# Designing an antibody Fv against bacterial small ribosomal subunit protein bS20

The target, bS20: MANHASAIKRHKQSEKRRERNTSVKSTVRTAVKKVKDAVAAGKADEAKTSLSNAVSELGKAASKGVIHRNNASRKAARLSKLVNEKAK

The starting Fv, numbered sequentially along each chain: VH: EVQLVESGGGLVRPGRSLRLSCTVSGFTFSDYEMSWVRQAPGKGLEWISFIEITALGGTKEYAASVKGRFTISRDDSKNIAYLQMNSLKTEDTAVYYCTRHNNDPSLSFLSDPMDVWGQGTTVTVSS VL: DIQMTQSPSSLSASVGDRVTITCRTSQDVNDSVAWYQQKPGKAPKLLIFDGDTLQTGVPSRFSGSGSGTVFTLTISSLQPEDFAAYYCQQIYSTPYTFGQGTRLEIK

The two are predicted to dock like this:
Amino acid sequence: MANHASAIKRHKQSEKRRERNTSVKSTVRTAVKKVKDAVAAGKADEAKTSLSNAVSELGKAASKGVIHRNNASRKAARLSKLVNEKAK
Amino acid sequence: EVQLVESGGGLVRPGRSLRLSCTVSGFTFSDYEMSWVRQAPGKGLEWISFIEITALGGTKEYAASVKGRFTISRDDSKNIAYLQMNSLKTEDTAVYYCTRHNNDPSLSFLSDPMDVWGQGTTVTVSS
Amino acid sequence: DIQMTQSPSSLSASVGDRVTITCRTSQDVNDSVAWYQQKPGKAPKLLIFDGDTLQTGVPSRFSGSGSGTVFTLTISSLQPEDFAAYYCQQIYSTPYTFGQGTRLEIK
Repeated sequence: MANHASAIKRHKQSEKRRERNTSVKSTVRTAVKKVKDAVAAGKADEAKTSLSNAVSELGKAASKGVIHRNNASRKAARLSKLVNEKAK
Repeated sequence: EVQLVESGGGLVRPGRSLRLSCTVSGFTFSDYEMSWVRQAPGKGLEWISFIEITALGGTKEYAASVKGRFTISRDDSKNIAYLQMNSLKTEDTAVYYCTRHNNDPSLSFLSDPMDVWGQGTTVTVSS
Repeated sequence: DIQMTQSPSSLSASVGDRVTITCRTSQDVNDSVAWYQQKPGKAPKLLIFDGDTLQTGVPSRFSGSGSGTVFTLTISSLQPEDFAAYYCQQIYSTPYTFGQGTRLEIK
């Protein structure tokens, strides 16, 4: 009986984590796409604004434990370099 | 074309040193973290070292099996990563691969997988 | 260090079979799991990353699933070129440990 209840609890927690991870993935990907689109279009001000949002979403993903903090920092740095080199 | 080519392997006696090189082409090397992975004969893969991009401080990490004996480094101007291997032991006998971590946020959201590998260079440590 | 335990260590199967390989982690790695294929004498090749995402150029018969501490690699219909060694790896935090590998052999 305890093993059955524990299995149900673990399944519910796993399903909840999967839903959160999917939502966080989608949010970050959308934010990153906006930066890349603005850079490709030569819209420097939009690229800078979108970059700030993308960095924030990466930081939120790290805070939620979806991505390791060091990974979030590296991704943010690469995206910042793209904007700084291309949006000039 | 993206390419990693390892060199510097050979036969050495225990206690000696070797330096492996990983020559990189086809991408902007300074934008990518690198690792060394080894495989002893008939055995599985063992991650042994990592180096971060210089822009973020160039932090180096090592597996316990090699820490204190091996040093990873990079020269971004030459597109070369290095593995200095000191105080070699017979258990260091392996094929050594360099590998690139893919860190594009749009492709590798949760982690930075090892997406490009060299063909490896063989190090044999024996008396 | 995060331990990665693969099962089975070896597996015999026929062309057309569905195969599942399991990787258990000693702690939650936030789905930061990759799968690699290695043919004899060749470098490993990335198949799956982030637990469930197919690497570009990898055939769709390969899929990954799992979360938390249990991850699976599935090959839906084995082809002759799929007989190889397979490794899982966590890339959440250093040391970026591999599983011990699974040898998939032709029956």

All structures and binding changes described here are computed predictions, not laboratory measurements.

## Heavy-chain Y32→F

What happens to binding when the antibody carries heavy-chain Y32→F? It is predicted to stay level. In CDR-H1, Y32 lies against target R78 and hydrogen-bonds to it. Phenylalanine keeps the ring contact but loses the hydrogen bond, so the hydroxyl appears dispensable. The starting design remains the parent.

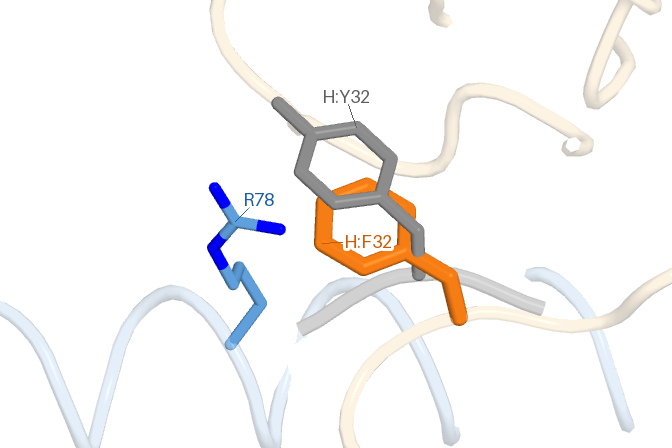
Heavy-chain Y32→F beside target R78, with the old side chain in gray, the new one in orange and the target in blue. In every panel, a dashed line is a polar contact in that particular model; a bond that most other predictions lack is treated as absent in the text.

## Heavy-chain N103→Y

Following heavy-chain N103→Y, how does the mutant compare with its parent? Predicted binding is comparable. This CDR-H3 position trades a hydrogen bond to target R78 for ring packing. Heavy-chain E33 gains a salt bridge to R78, while heavy-chain D31 loses its bridge to target K81. The exchanges seem to cancel, and the mutation is dropped.

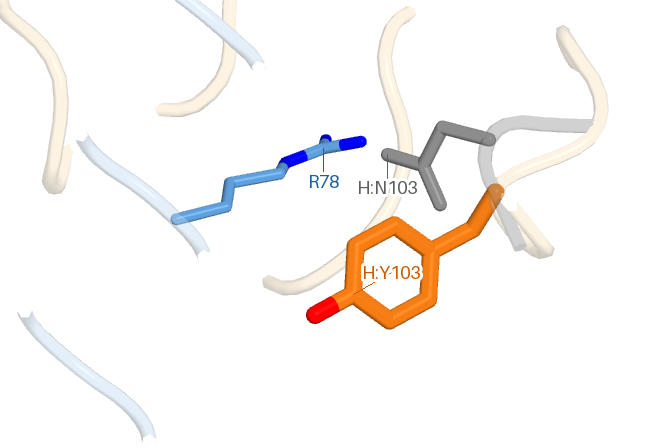
Heavy-chain N103→Y near target R78, with the old binder overlaid on the new pose.

## Light-chain Y92→S

Would light-chain Y92→S strengthen the grip? No, modelled binding stays roughly where it was. The CDR-L3 tyrosine rests against target H68, which the small serine only grazes. The ring seems to contribute little in this parent, but removing it brings no benefit, so Y92 stays.

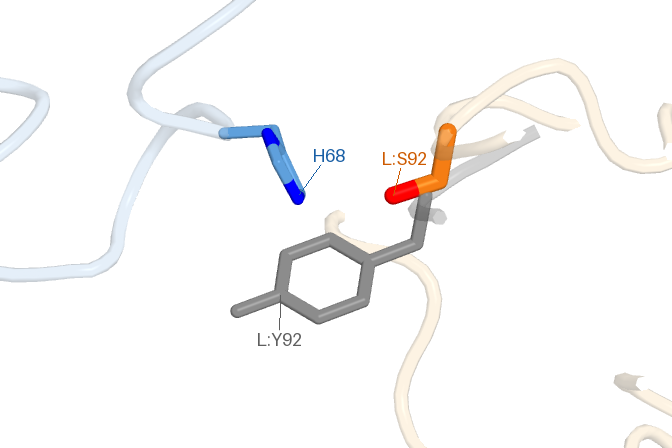
Light-chain Y92→S beside target H68.

## Light-chain D50→P

Is the light-chain D50→P mutant likely to gain or lose affinity? It is predicted to lose it. D50, in CDR-L2, only brushes target K25, and the proline mutant has no reliable pose to inspect. Proline may distort the loop, or the negative charge may be missed near so basic a target. The parent is kept.

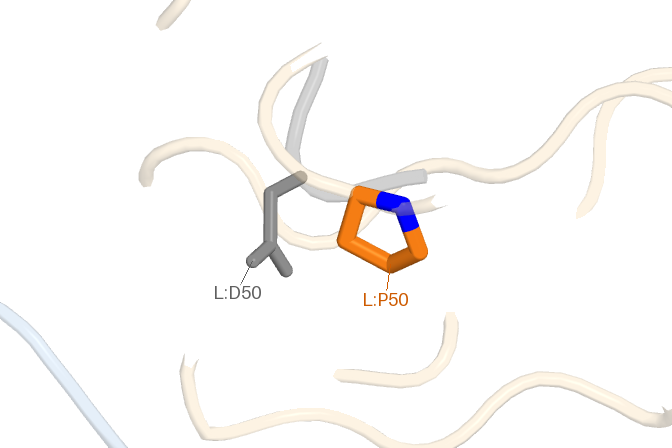
Light-chain D50→P, with no target residue near enough to draw.

## Light-chain V33→L

How does light-chain V33→L alter recognition of the target? Predicted recognition is essentially unchanged. Neither side chain at this CDR-L1 position makes steady contact. Across the interface, heavy-chain Y32 and N103 lose their hydrogen bonds to target R78 and heavy-chain E33 gains a salt bridge to it, to no net advantage. Valine stays.

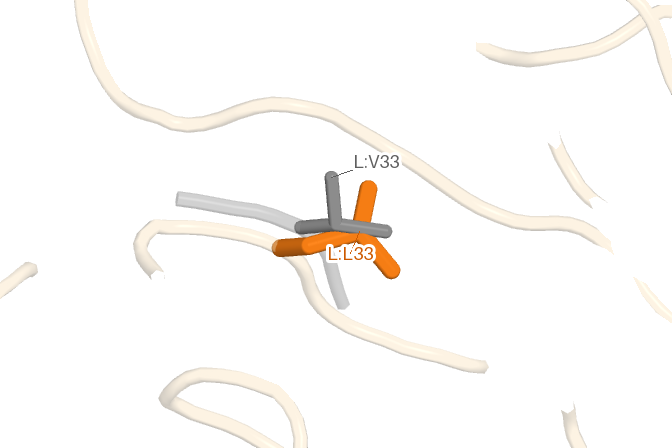
Light-chain V33→L, with no target residue within drawing range.

## Heavy-chain S111→D

What does heavy-chain S111→D do to binding? It probably deteriorates, according to the prediction. This CDR-H3 serine sits at the edge of contact with target N71 and K75. An acid near a lysine sounds attractive, yet the mutant cannot be placed with confidence. Perhaps the charge is too confined here, or repels neighbouring heavy-chain D112. We keep serine.

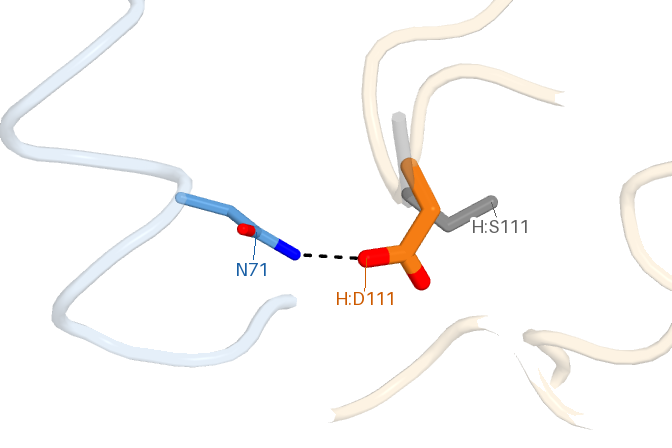
Heavy-chain S111→D near target N71.

## Heavy-chain P105→Y

With heavy-chain P105→Y, how does the mutant measure up to the parent? It is expected to bind comparably. The CDR-H3 proline nestles against target V32 and K75. Tyrosine makes no steady contact, and the pose shifts, with contacts gained and lost elsewhere. The broad ring may not fit where proline sits, and it is not carried forward.

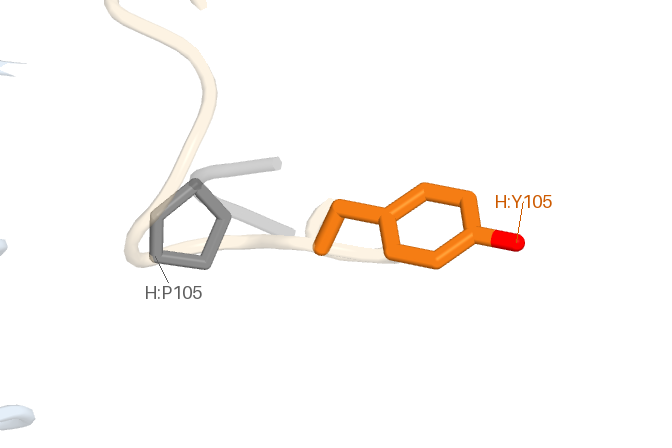
Heavy-chain P105→Y, with the old binder overlaid on the new pose and no target residue close enough to show.

## Light-chain N30→S

Would light-chain N30→S tighten the hold on bS20? Yes, it is predicted to strengthen binding. In CDR-L1, asparagine hydrogen-bonds to the backbone of target G65. Serine bonds to the backbone of V66 instead and also packs against that residue, suggesting that a shorter polar side chain fits this target loop more closely.

Meanwhile, heavy-chain E33 switches its salt bridge from target R74 to R78, and heavy-chain N103 goes from hydrogen-bonding R78 to resting against it. Similar changes around R78 brought no gain with light-chain V33→L, which points toward the local fit as the cause. This mutant becomes the parent.

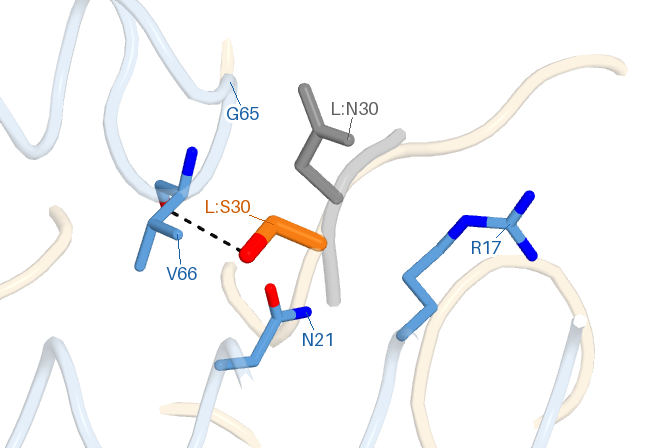
Light-chain N30→S among target R17, N21, G65 and V66.

## Heavy-chain N103→Q

Should we expect heavy-chain N103→Q to gain or lose affinity? Likely neither; predicted affinity holds. The longer glutamine keeps the packing on target R78 and restores a hydrogen bond, but heavy-chain D112 loses its salt bridge to the same arginine. R78 seems able to exchange partners with little consequence. Asparagine stays.

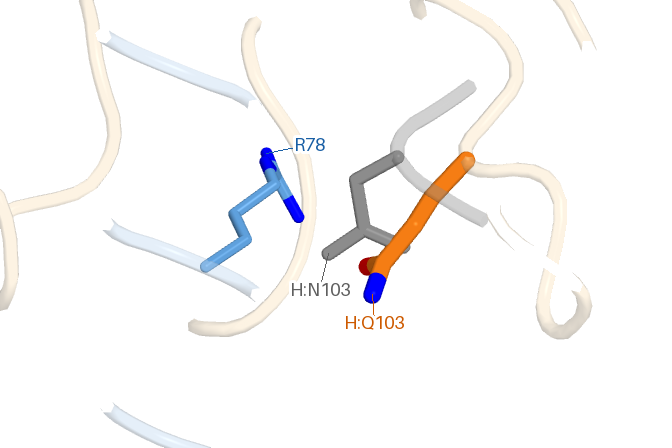
Heavy-chain N103→Q beside target R78.

## Heavy-chain L56→A

How does heavy-chain L56→A affect recognition? In the prediction, it improves. The CDR-H2 leucine lies against target R74 and A77, whereas alanine keeps only R74. Heavy-chain A55 now reaches target K81 and light-chain D31 engages target N21, although CDR-L3 loses hydrogen bonds to target G65 and N71. Trimming the side chain may let the antibody settle better against the helix. This is our new parent.

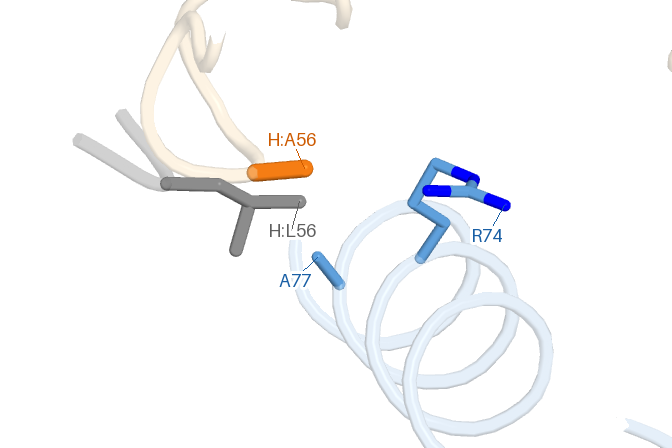
Heavy-chain L56→A next to target R74 and A77.

## Heavy-chain P105→L

What happens when the antibody carries heavy-chain P105→L? Modelled binding improves. In this parent, proline packs only against target V32, while leucine also reaches K75 and L79. The valine, the leucine and the hydrocarbon stem of the lysine offer a greasy patch between target helices. A flexible aliphatic side chain plausibly fills it in a way that tyrosine, on the earlier parent, could not. The mutation joins the parent.

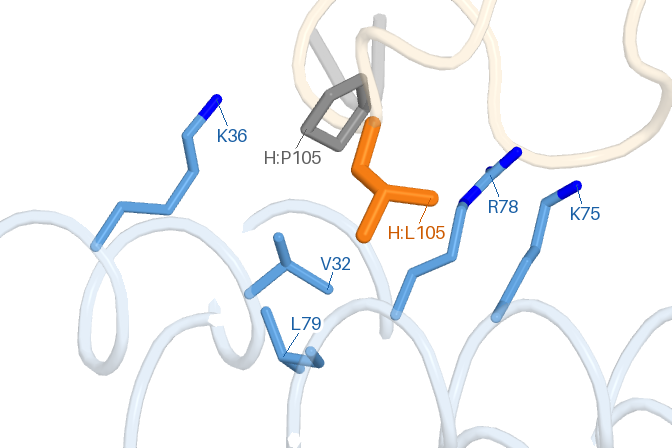
Heavy-chain P105→L among target V32, K36, K75, R78 and L79.

## Light-chain T94→D

After light-chain T94→D, where does the mutant stand against its parent? Computed binding is about the same. The CDR-L3 threonine has no steady contact, while aspartate forms a salt bridge with target R74. Shedding water from both charges may cost as much as pairing them returns. Threonine is retained.

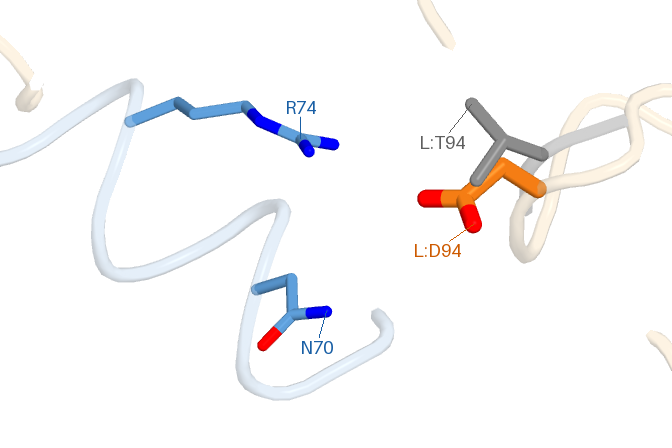
Light-chain T94→D near target N70 and R74.

## Heavy-chain F50→Q

Would heavy-chain F50→Q strengthen the grip? No, it is predicted to weaken it. The CDR-H2 phenylalanine packs against target R74, and aromatic rings make good partners for arginine's flat, charged end. Glutamine loses that contact, and heavy-chain A56 also parts from R74. Heavy-chain E33 regains its salt bridge to R74, which apparently cannot replace the packing. We keep phenylalanine.

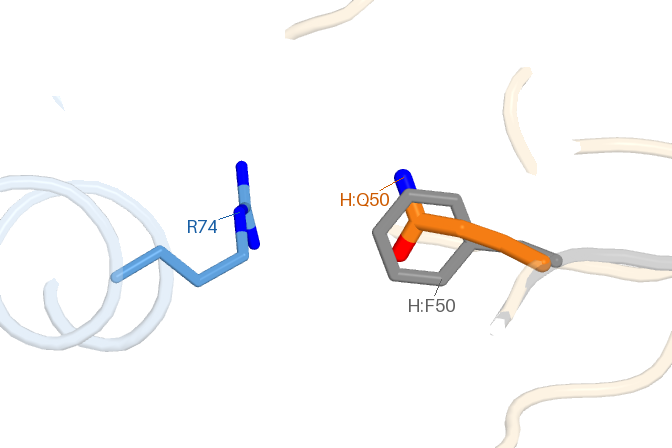
Heavy-chain F50→Q beside target R74.

## Heavy-chain S30→A

Is affinity likely to rise or fall with heavy-chain S30→A? It is expected to hold. This CDR-H1 serine hydrogen-bonds to target K81, which alanine scarcely reaches. A bond to a flexible lysine is probably easy for water to replace. The parent is unchanged.

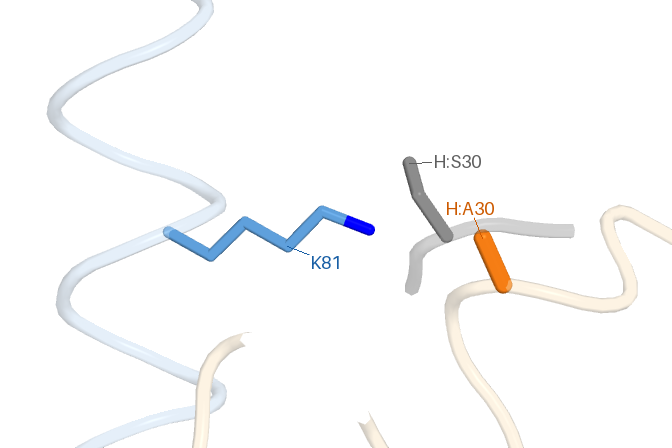
Heavy-chain S30→A near target K81.

## Heavy-chain H101→S

How does heavy-chain H101→S change recognition of bS20? Predicted recognition worsens. Neither residue touches the target steadily, and heavy-chain E33 even gains a salt bridge to target R74, so the contacts do not explain the loss. Histidine may help support the shape of CDR-H3, and it stays.

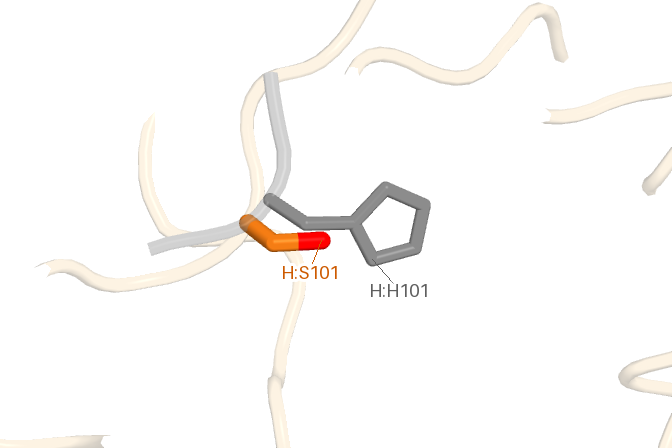
Heavy-chain H101→S, with no target residue near enough to draw.

## Light-chain S93→A

What becomes of binding with light-chain S93→A? It probably stays level, going by the prediction. Both side chains at this CDR-L3 position lie against target H68, so the hydroxyl seems unnecessary for that contact. With nothing gained, serine remains.

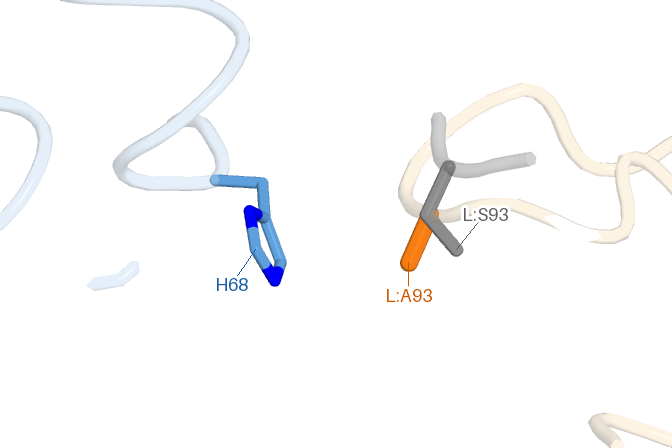
Light-chain S93→A beside target H68.

## Heavy-chain L107→V

Following heavy-chain L107→V, how does the mutant compare with the parent? Modelled binding is comparable. The CDR-H3 leucine just skims target R29, and the shorter valine makes no steady contact. So marginal a touch appears to matter little, and the parent stands.

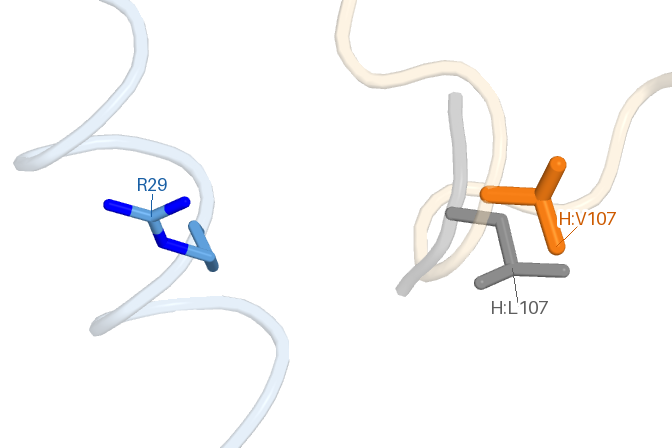
Heavy-chain L107→V near target R29.

## The resulting design

The best design combines light-chain N30→S with heavy-chain L56→A and P105→L. It is predicted to bind far better than the starting Fv, with moderate confidence in the modelled interface.

Its sequence: VH: EVQLVESGGGLVRPGRSLRLSCTVSGFTFSDYEMSWVRQAPGKGLEWISFIEITAAGGTKEYAASVKGRFTISRDDSKNIAYLQMNSLKTEDTAVYYCTRHNNDLSLSFLSDPMDVWGQGTTVTVSS VL: DIQMTQSPSSLSASVGDRVTITCRTSQDVSDSVAWYQQKPGKAPKLLIFDGDTLQTGVPSRFSGSGSGTVFTLTISSLQPEDFAAYYCQQIYSTPYTFGQGTRLEIK

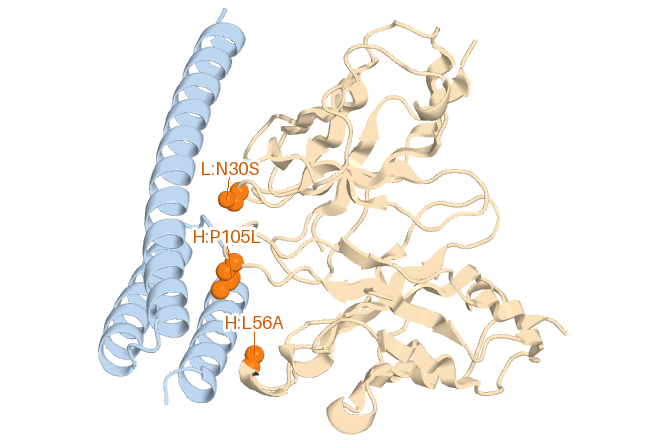
The final complex, with the target in pale blue, the antibody in pale orange and the side chains that differ from the start as orange spheres.

## What does bS20 want from a binder?

The predictions favor close nonpolar packing surrounded by acidic residues. In CDR-H3, leucine suits heavy-chain position 105, against target V32, K75 and L79. Nearby, heavy-chain F109 covers target V28 and R29, and L110 covers K25, V66 and I67, though neither was mutated. At target R74, the predictions favor an aromatic ring at heavy-chain 50 and a small side chain at heavy-chain 56. The target loop around V66 is best met by a short polar residue at light-chain 30.

Acids, also left untested, pair with the target's positive charges: heavy-chain D31 with K81, E33 with R78, E52 with R74, D104 with K36 and D112 with K75 and R78, and light-chain D28 with R17 and D31 with K25. Yet an added salt bridge from light-chain 94 brings no predicted gain, and the tested changes facing target R78, K81 and H68 make little difference.

The predictions argue against aspartate at heavy-chain 111, proline at light-chain 50, glutamine in place of heavy-chain F50 and serine in place of heavy-chain H101. Residues with little or no target contact can still matter, so they should not be assumed free to change.